The target is a bacterial protein encoded in hypervariable junctions of pilus gene clusters.

Target sequence: MKDVMIYKEYIGSVHYNTEDEIFYGKIEGINDSISYEGSSVSELKSAFEEAVEDYLELCNLNGKEPEKMYKGSFNVRITPELHKQAAQRALIAGKSLNQYVEEAIEKYSAKEQK

Starting antibody Fv, numbered sequentially along each chain: VH: QVQLQESGPGLVKPSETLSLTCTVSGGSISSIFSYWGWIRQPPGKGLEWIGSISLSWETNYNPSLKSRVTISVDTSKNQFSLKMNSMTAADTAVYYCAREEQQRRKKRAYRYLGKFGYWGQGTLVTVSS VL: QSALTQPPSVSGAPGQRVAISCTGSSANTGLLYGIHWYQQLPRTAPKLLIYGNGSRPSGVPDRFSGSQSGTSASLVITGLQPEDEADYFCQSYDLSNNVTVFGTGTKVTVL

A model of the two together, with the target as the first chain:
Amino acid sequence: MKDVMIYKEYIGSVHYNTEDEIFYGKIEGINDSISYEGSSVSELKSAFEEAVEDYLELCNLNGKEPEKMYKGSFNVRITPELHKQAAQRALIAGKSLNQYVEEAIEKYSAKEQK
Amino acid sequence: QVQLQESGPGLVKPSETLSLTCTVSGGSISSIFSYWGWIRQPPGKGLEWIGSISLSWETNYNPSLKSRVTISVDTSKNQFSLKMNSMTAADTAVYYCAREEQQRRKKRAYRYLGKFGYWGQGTLVTVSS
Amino acid sequence: QSALTQPPSVSGAPGQRVAISCTGSSANTGLLYGIHWYQQLPRTAPKLLIYGNGSRPSGVPDRFSGSQSGTSASLVITGLQPEDEADYFCQSYDLSNNVTVFGTGTKVTVL
Repeated sequence: MKDVMIYKEYIGSVHYNTEDEIFYGKIEGINDSISYEGSSVSELKSAFEEAVEDYLELCNLNGKEPEKMYKGSFNVRITPELHKQAAQRALIAGKSLNQYVEEAIEKYSAKEQK
Repeated sequence: QVQLQESGPGLVKPSETLSLTCTVSGGSISSIFSYWGWIRQPPGKGLEWIGSISLSWETNYNPSLKSRVTISVDTSKNQFSLKMNSMTAADTAVYYCAREEQQRRKKRAYRYLGKFGYWGQGTLVTVSS
Repeated sequence: QSALTQPPSVSGAPGQRVAISCTGSSANTGLLYGIHWYQQLPRTAPKLLIYGNGSRPSGVPDRFSGSQSGTSASLVITGLQPEDEADYFCQSYDLSNNVTVFGTGTKVTVL
């Protein structure tokens, strides 16, 4: 399990530098490079959230669409047998393959959270 | 005020390795969000970025030079260095060290802009037999 | 590989306005990074003149301004003075490859 922070669907990394005794990180999964620091967990979390808000504001002021990590579309590679099973079960359930996969991910994700 | 000073040999023989050092004063090379770069300029020509190193993030090199370049840091001496193998006459240039600046927000957040705010005075390296 | 193209030279009389273009295919597509500009006086190191979306470091006169649109950028010098005679370089940062690219350079001559 990696230690990350989440705010408005942005993911922020967490690191500690022992020499300077400071926490630091960056917003992951975007092309812009935006980092933050804090002397405590509370400060680091606040700095990350402020960095996300600042990124969104700068995008708006400069006419740039904020980058989104997840658009709800992605490519996967699975075995032909699993592909066949998913397609057949979706058909039997009266759902598109996309709907079936989305529900499967949702149910699996809910089970892992407990 | 941060100041940078290049040092090293002014003359290198073909096929040998160039070794340059940049001494940083008026600031710490150990800064978490600082990048330290090498740029060169052949006489009468333009600027070419060689590479940049960060203590917190990854080291990046110009793809055309990457196979023969190494940039390293010595925090105890507040210095960073350039090694470039297999020197040729085409490598004759003034070599600059520089500090890349981040844009500090009023909060505890920083934006990397890839700008070079502080430069050394440069050192001419001639490759000749 | 990728290069930022600048005119080799531009000239103007004292007090005039000159503009230097910077054009490239590897320019950052986002507005957050922008194009940076450096002034290099004869036999000296480059000095950061303009960064980002036209920001000036402390000590740079307001007669220097920068702008960009798409893959093109422009440095404008108004009220041209003899001490502005220098080489000027643009620079971009390619986020996708983490590569710094300098422009070809422009010599400004004050007539």

All structures and effects described here come from computational prediction, not measurement, and real binding may differ.

In round 1, heavy p.Ile32Trp + heavy p.Arg105Asp + light p.Tyr33Lys renders the binder much less sticky in the model. Heavy Ile32, in CDR-H1, rests on target Asn17, Ile22 and Tyr24; tryptophan keeps only Tyr24 and adds a backbone hydrogen bond to Asp20. Heavy Arg105, in CDR-H3, forms a salt bridge with target Asp54, whereas aspartate, probably repelled, finds no steady partner. Light Lys33 trades the tyrosine's contacts with target Asp32 and Ser33 for Leu58. The pose shifts, and no single edit can be blamed.

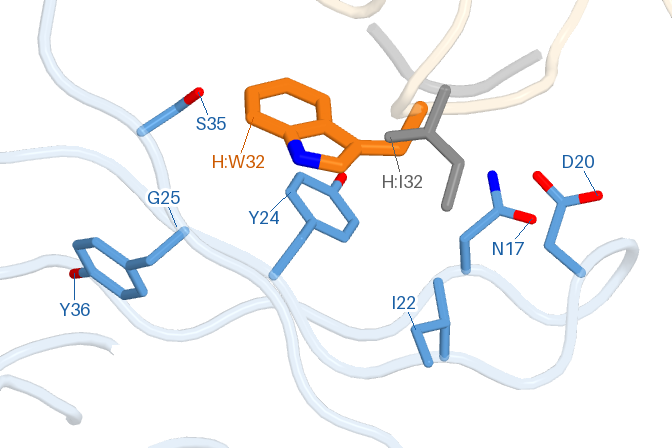
Heavy p.Ile32Trp near target Asn17, Asp20, Ile22 and Tyr24, with the old side chain gray, the new one orange and target residues blue. In every panel, a dashed line is a polar contact in that particular model; some don't hold up in repeat predictions, and the text doesn't count them.

Round 2 puts a flag on heavy p.Phe33Asn + heavy p.Arg105Phe + light p.Tyr33Phe: a large predicted affinity loss. Heavy Phe33 lies across target Tyr24, Ser35, Tyr36 and Glu37, and the small, polar asparagine lets go of this surface. Heavy Phe105 touches target Ile34 and Asp54 but cannot form a salt bridge. Light Phe33 lacks the hydroxyl and loses the hydrogen bond to the backbone of target Ser33. Any of these could contribute.

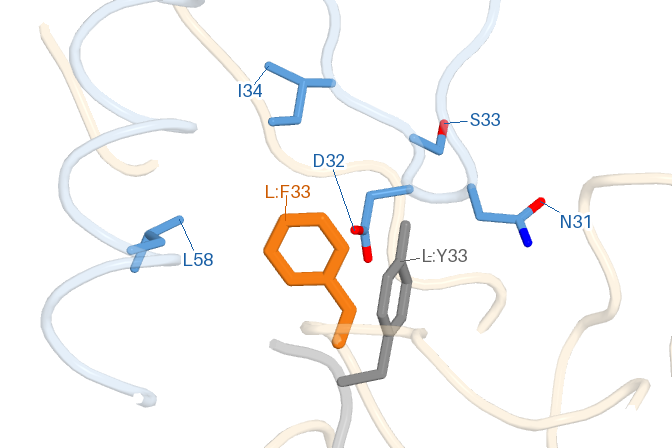
Light p.Tyr33Phe beside target Asp32, Ser33 and Leu58.

The heavy p.Ile32Ser variant of round 3 is expected to lose affinity. Serine hydrogen-bonds to target Asp20 but gives up the packing on Asn17, Ile22 and Tyr24. Exposed hydrogen bonds compete with water, so they probably repay little of the lost hydrophobic contact.

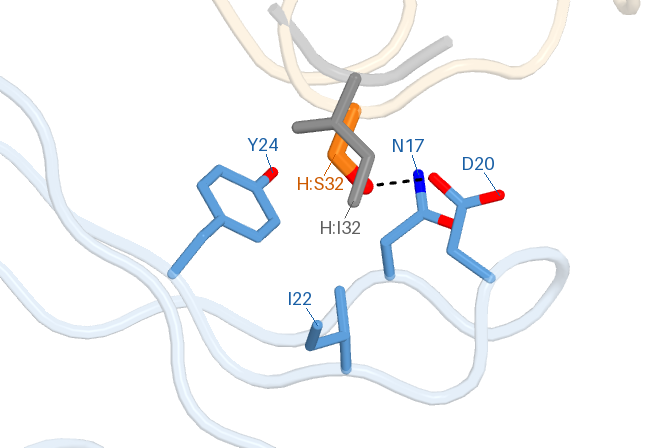
Heavy p.Ile32Ser with target Asn17, Asp20, Ile22 and Tyr24.

In round 4, heavy p.Ile32Leu yields a binder predicted to grip more firmly than the reference, so far the starting design. Leucine retains isoleucine's partners and also reaches target Glu37. The same hydrophobic bulk, branched farther from the backbone, seems to fit these strands better, even though light Tyr33 loses its contacts. This variant becomes the reference.

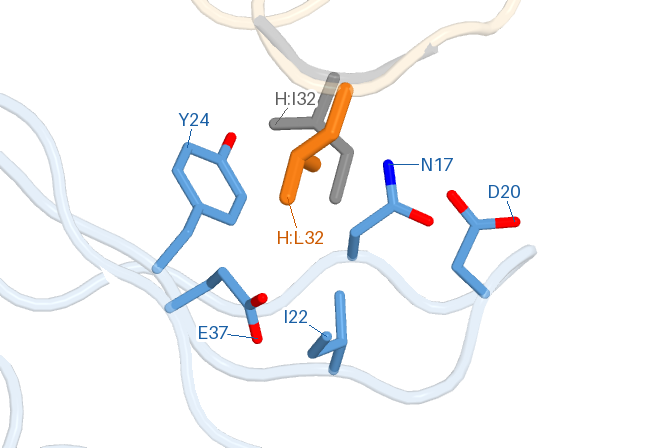
Heavy p.Ile32Leu with target Asn17, Ile22, Tyr24 and Glu37.

It seems from the prediction that round 5's heavy p.Ser30Phe variant binds far less strongly. The CDR-H1 serine only grazes target Glu19 and Asp20, and with phenylalanine the model cannot place the binder reliably. A bulky ring may suit this acidic loop poorly, but there are no dependable contacts to confirm that.

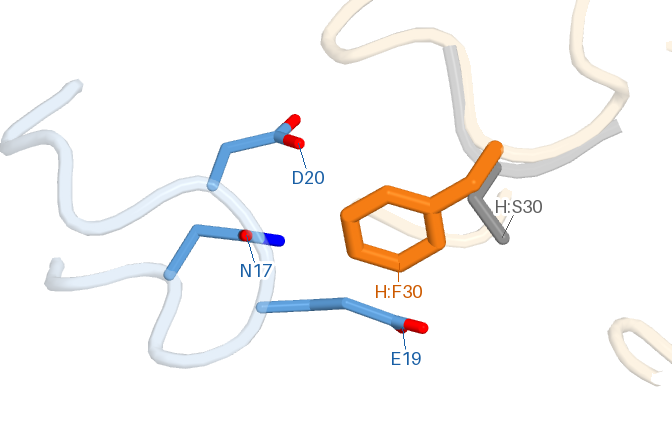
Heavy p.Ser30Phe near target Asn17, Glu19 and Asp20.

In round 6, heavy p.Arg111Lys makes the modelled binder less sticky. This CDR-H3 arginine forms a salt bridge with target Asp32 while lying against both Asp32 and Leu58. Lysine preserves the bridge but not the packing, which suggests that arginine's broad, flat guanidinium group matters beyond its charge.

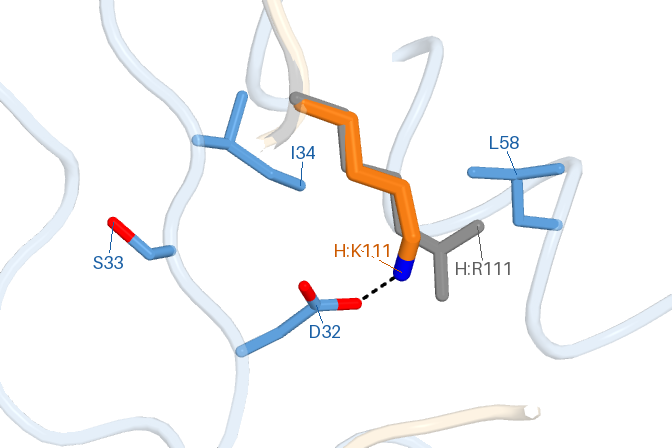
Heavy p.Arg111Lys with target Asp32 and Leu58.

Round 7 flags heavy p.Ala109Val: a predicted affinity gain. The CDR-H3 alanine touches Ala51 on a target helix, and valine extends that contact to Glu50. Its extra methyl groups plausibly fill spare room against the helix. Although heavy Leu32 slips off target Ile22, the edit joins the reference.

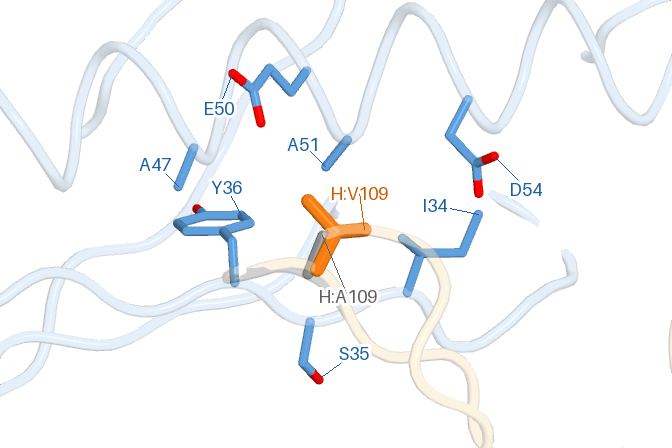
Heavy p.Ala109Val beside target Ala47, Glu50, Ala51 and Asp54.

Round 8's heavy p.Tyr112Phe variant is expected to keep roughly the affinity of the reference. Both CDR-H3 residues rest on target Ser33 and pair with it backbone to backbone, so the hydroxyl appears dispensable. The reference keeps tyrosine.

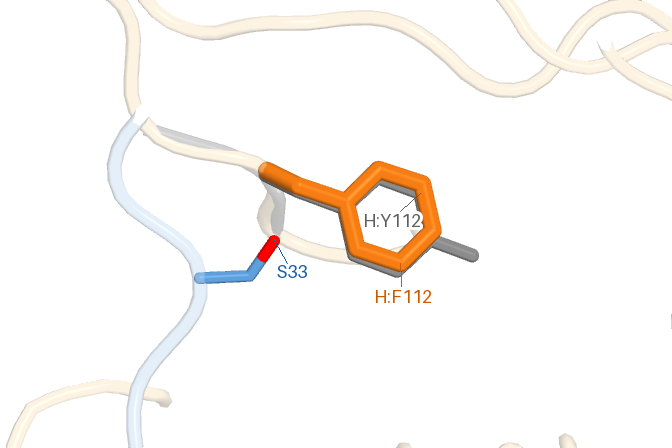
Heavy p.Tyr112Phe beside target Ser33.

In round 9, heavy p.Phe33Gln + heavy p.Val109Thr + heavy p.Tyr112Leu yields a binder with a far weaker predicted grip. The edits remove the ring lying on the target's strands, put a hydroxyl where valine meets target Glu50 and Ala51, and replace the ring beside target Ser33. No trustworthy pose emerges, so their effects cannot be separated, though the loss of heavy Phe33 echoes round 2.

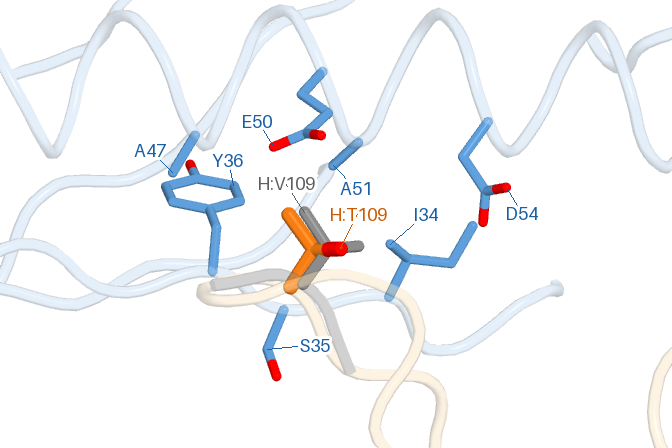
Heavy p.Val109Thr near target Glu50 and Ala51.

Round 10's heavy p.Phe33Glu + heavy p.Tyr110Ala + light p.Asn53Pro variant seems, by prediction, to bind much less strongly. Heavy Glu33 brings a negative charge close to target Glu37, where the ring used to pack. Heavy Ala110 keeps the backbone bond to target Ser35 but loses tyrosine's contact with Glu37, and heavy Arg108 loses its salt bridge there, although heavy Arg104 forms one. In CDR-L2, light Pro53 drops a faint contact with target Asn62. Disruption around Glu37 is a plausible cause.

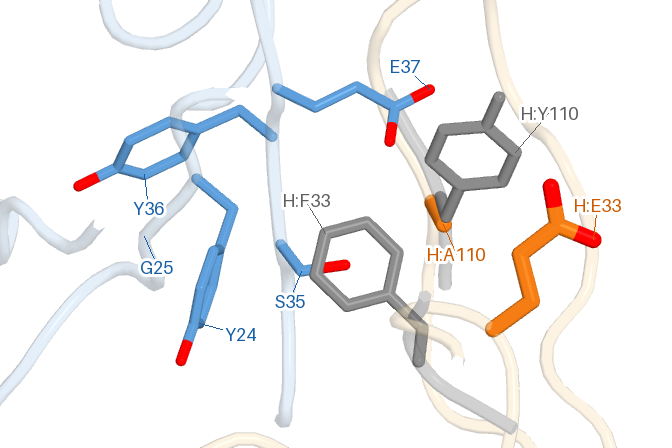
Heavy p.Phe33Glu + heavy p.Tyr110Ala with target Tyr24, Ser35, Tyr36 and Glu37.

In round 11, heavy p.Ser30Asn leaves the modelled binder about as sticky as before. Where serine barely reaches the target, asparagine touches and hydrogen-bonds to Glu19. A small polar residue is tolerated, but a bond at this edge apparently adds little, and the edit is not kept.

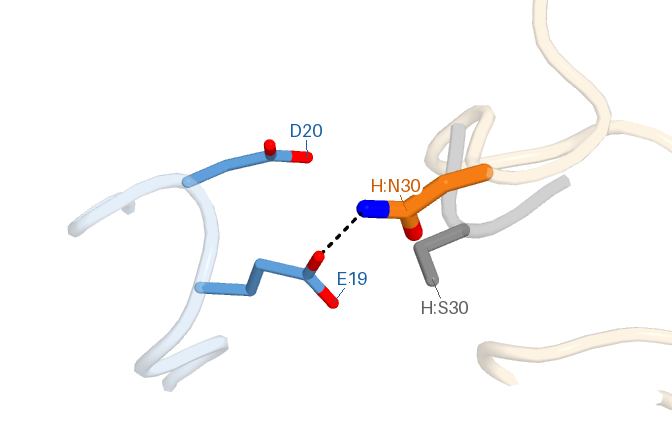
Heavy p.Ser30Asn with target Glu19 and Asp20.

Round 12's flag on heavy p.Ser28Asn reads: little predicted change in affinity. Neither residue at this CDR-H1 position holds a steady contact with the target, which likely explains the indifference. The reference stands.

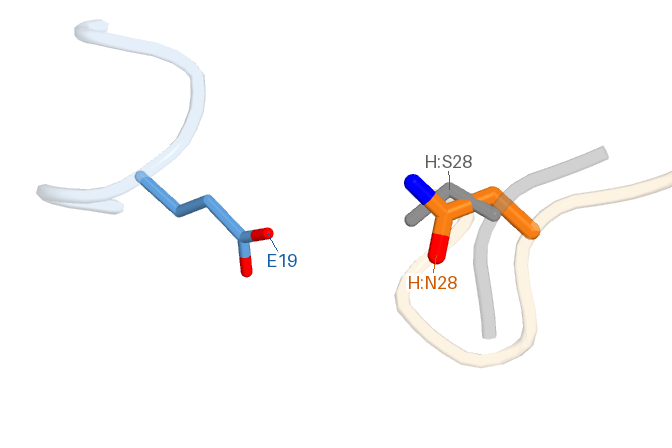
Heavy p.Ser28Asn and target Glu19.

The heavy p.Tyr112Arg + light p.Leu31Val + light p.Leu32Ile variant of round 13 is expected to gain affinity. Heavy Arg112 keeps the backbone bond to target Ser33 without the ring's packing. In CDR-L1, light Val31 loses leucine's contact with target Lys64, while light Ile32 leaves target Asp32, Tyr55 and Leu58 and merely brushes Asn62 and Lys64. Heavy Leu32 and Phe33 also shed some packing.

These losses do not explain the gain. A new salt bridge between heavy Glu58 and target Lys26 may help, as may added positive charge near an acidic surface, but no edit can be credited alone. All three enter the reference.

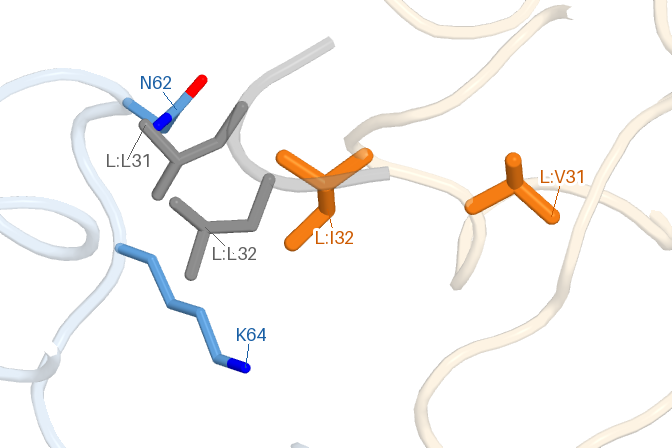
Light p.Leu32Ile + light p.Leu31Val near target Asn62 and Lys64, with the old binder laid onto the new pose.

In round 14, heavy p.Ser28Gly yields a binder predicted to grip about as firmly as the reference. Glycine gives up a marginal contact with target Glu19. Elsewhere, heavy Phe33 regains target Tyr24 and Tyr36 while the heavy Glu58 salt bridge disappears, so that bridge may not be essential. Serine stays.

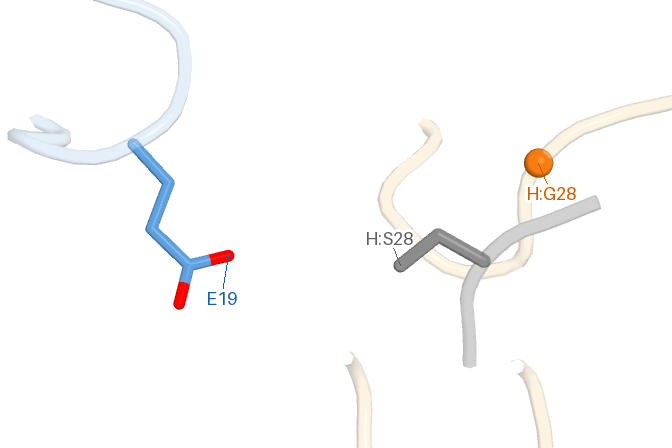
Heavy p.Ser28Gly and target Glu19.

It seems that round 15's heavy p.Leu32Val + heavy p.Trp57Phe + heavy p.Lys107Pro variant matches the reference in predicted strength. Heavy Val32 keeps target Ile22 and Tyr24 and adds Asn17 and Asp20, including a backbone hydrogen bond to the latter. In CDR-H2, heavy Phe57 holds tryptophan's partners, target Tyr24, Lys26 and Ser35, but misses Gly25. Heavy Pro107, like the lysine, hardly meets target Glu37. The edits may be individually neutral or may offset one another, and none is kept.

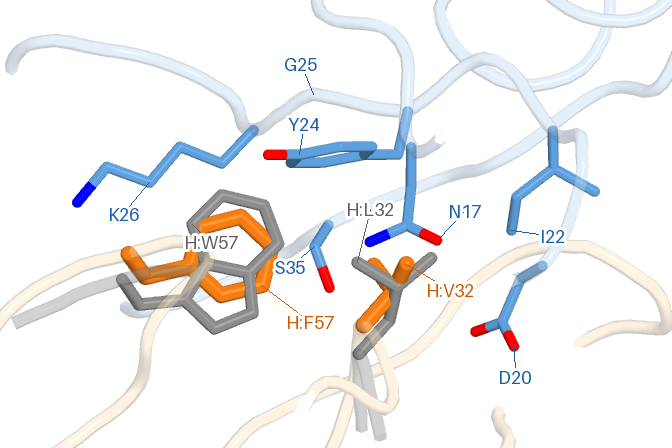
Heavy p.Leu32Val + heavy p.Trp57Phe with target Asn17, Asp20, Ile22, Tyr24, Lys26 and Ser35.

The best design is therefore that of round 13, carrying heavy p.Ile32Leu + heavy p.Ala109Val + heavy p.Tyr112Arg + light p.Leu31Val + light p.Leu32Ile. It has a confidently modelled interface and is predicted to bind far better than the starting antibody.

Final sequence: VH: QVQLQESGPGLVKPSETLSLTCTVSGGSISSLFSYWGWIRQPPGKGLEWIGSISLSWETNYNPSLKSRVTISVDTSKNQFSLKMNSMTAADTAVYYCAREEQQRRKKRVYRRLGKFGYWGQGTLVTVSS VL: QSALTQPPSVSGAPGQRVAISCTGSSANTGVIYGIHWYQQLPRTAPKLLIYGNGSRPSGVPDRFSGSQSGTSASLVITGLQPEDEADYFCQSYDLSNNVTVFGTGTKVTVL

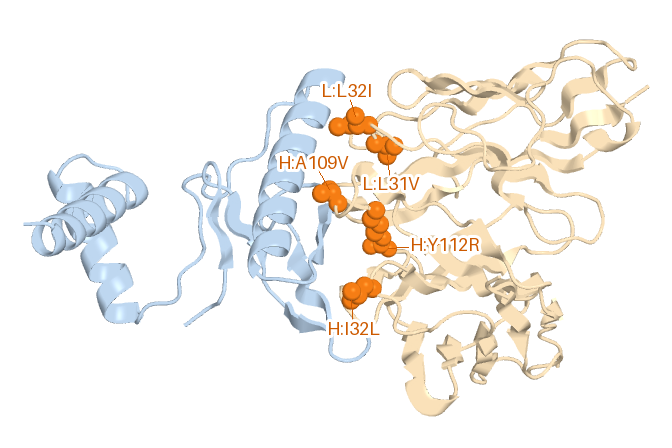
The whole final complex, with the target pale blue, the binder pale orange and side chains that differ from the start as orange spheres.

Against the target's strands, the predictions favor hydrophobic cover from the heavy chain: a medium aliphatic residue such as leucine at 32, by target Ile22 and Tyr24, and aromatic rings at 33 and 57. Heavy Phe33 is replaced only alongside other edits, but each such variant fares far worse.

In CDR-H3, they favor backbone pairing of heavy 108, 110 and 112 with target Glu37, Ser35 and Ser33, with some freedom of side chain at 112. Valine at heavy 109 suits the helix at target Glu50 and Ala51. Arginines meet the target's acids: heavy 105 with Asp54, heavy 108 with Glu37 and Glu43, and heavy 111 with Asp32, where lysine is a poorer substitute.

The predictions discourage acidic residues facing target Glu37 or Asp54, a bulky ring at heavy 30, and trading hydrophobic packing for exposed hydrogen bonds. Small polar swaps at heavy 28 and 30 offer little, and close packing by light 31 and 32 appears unnecessary.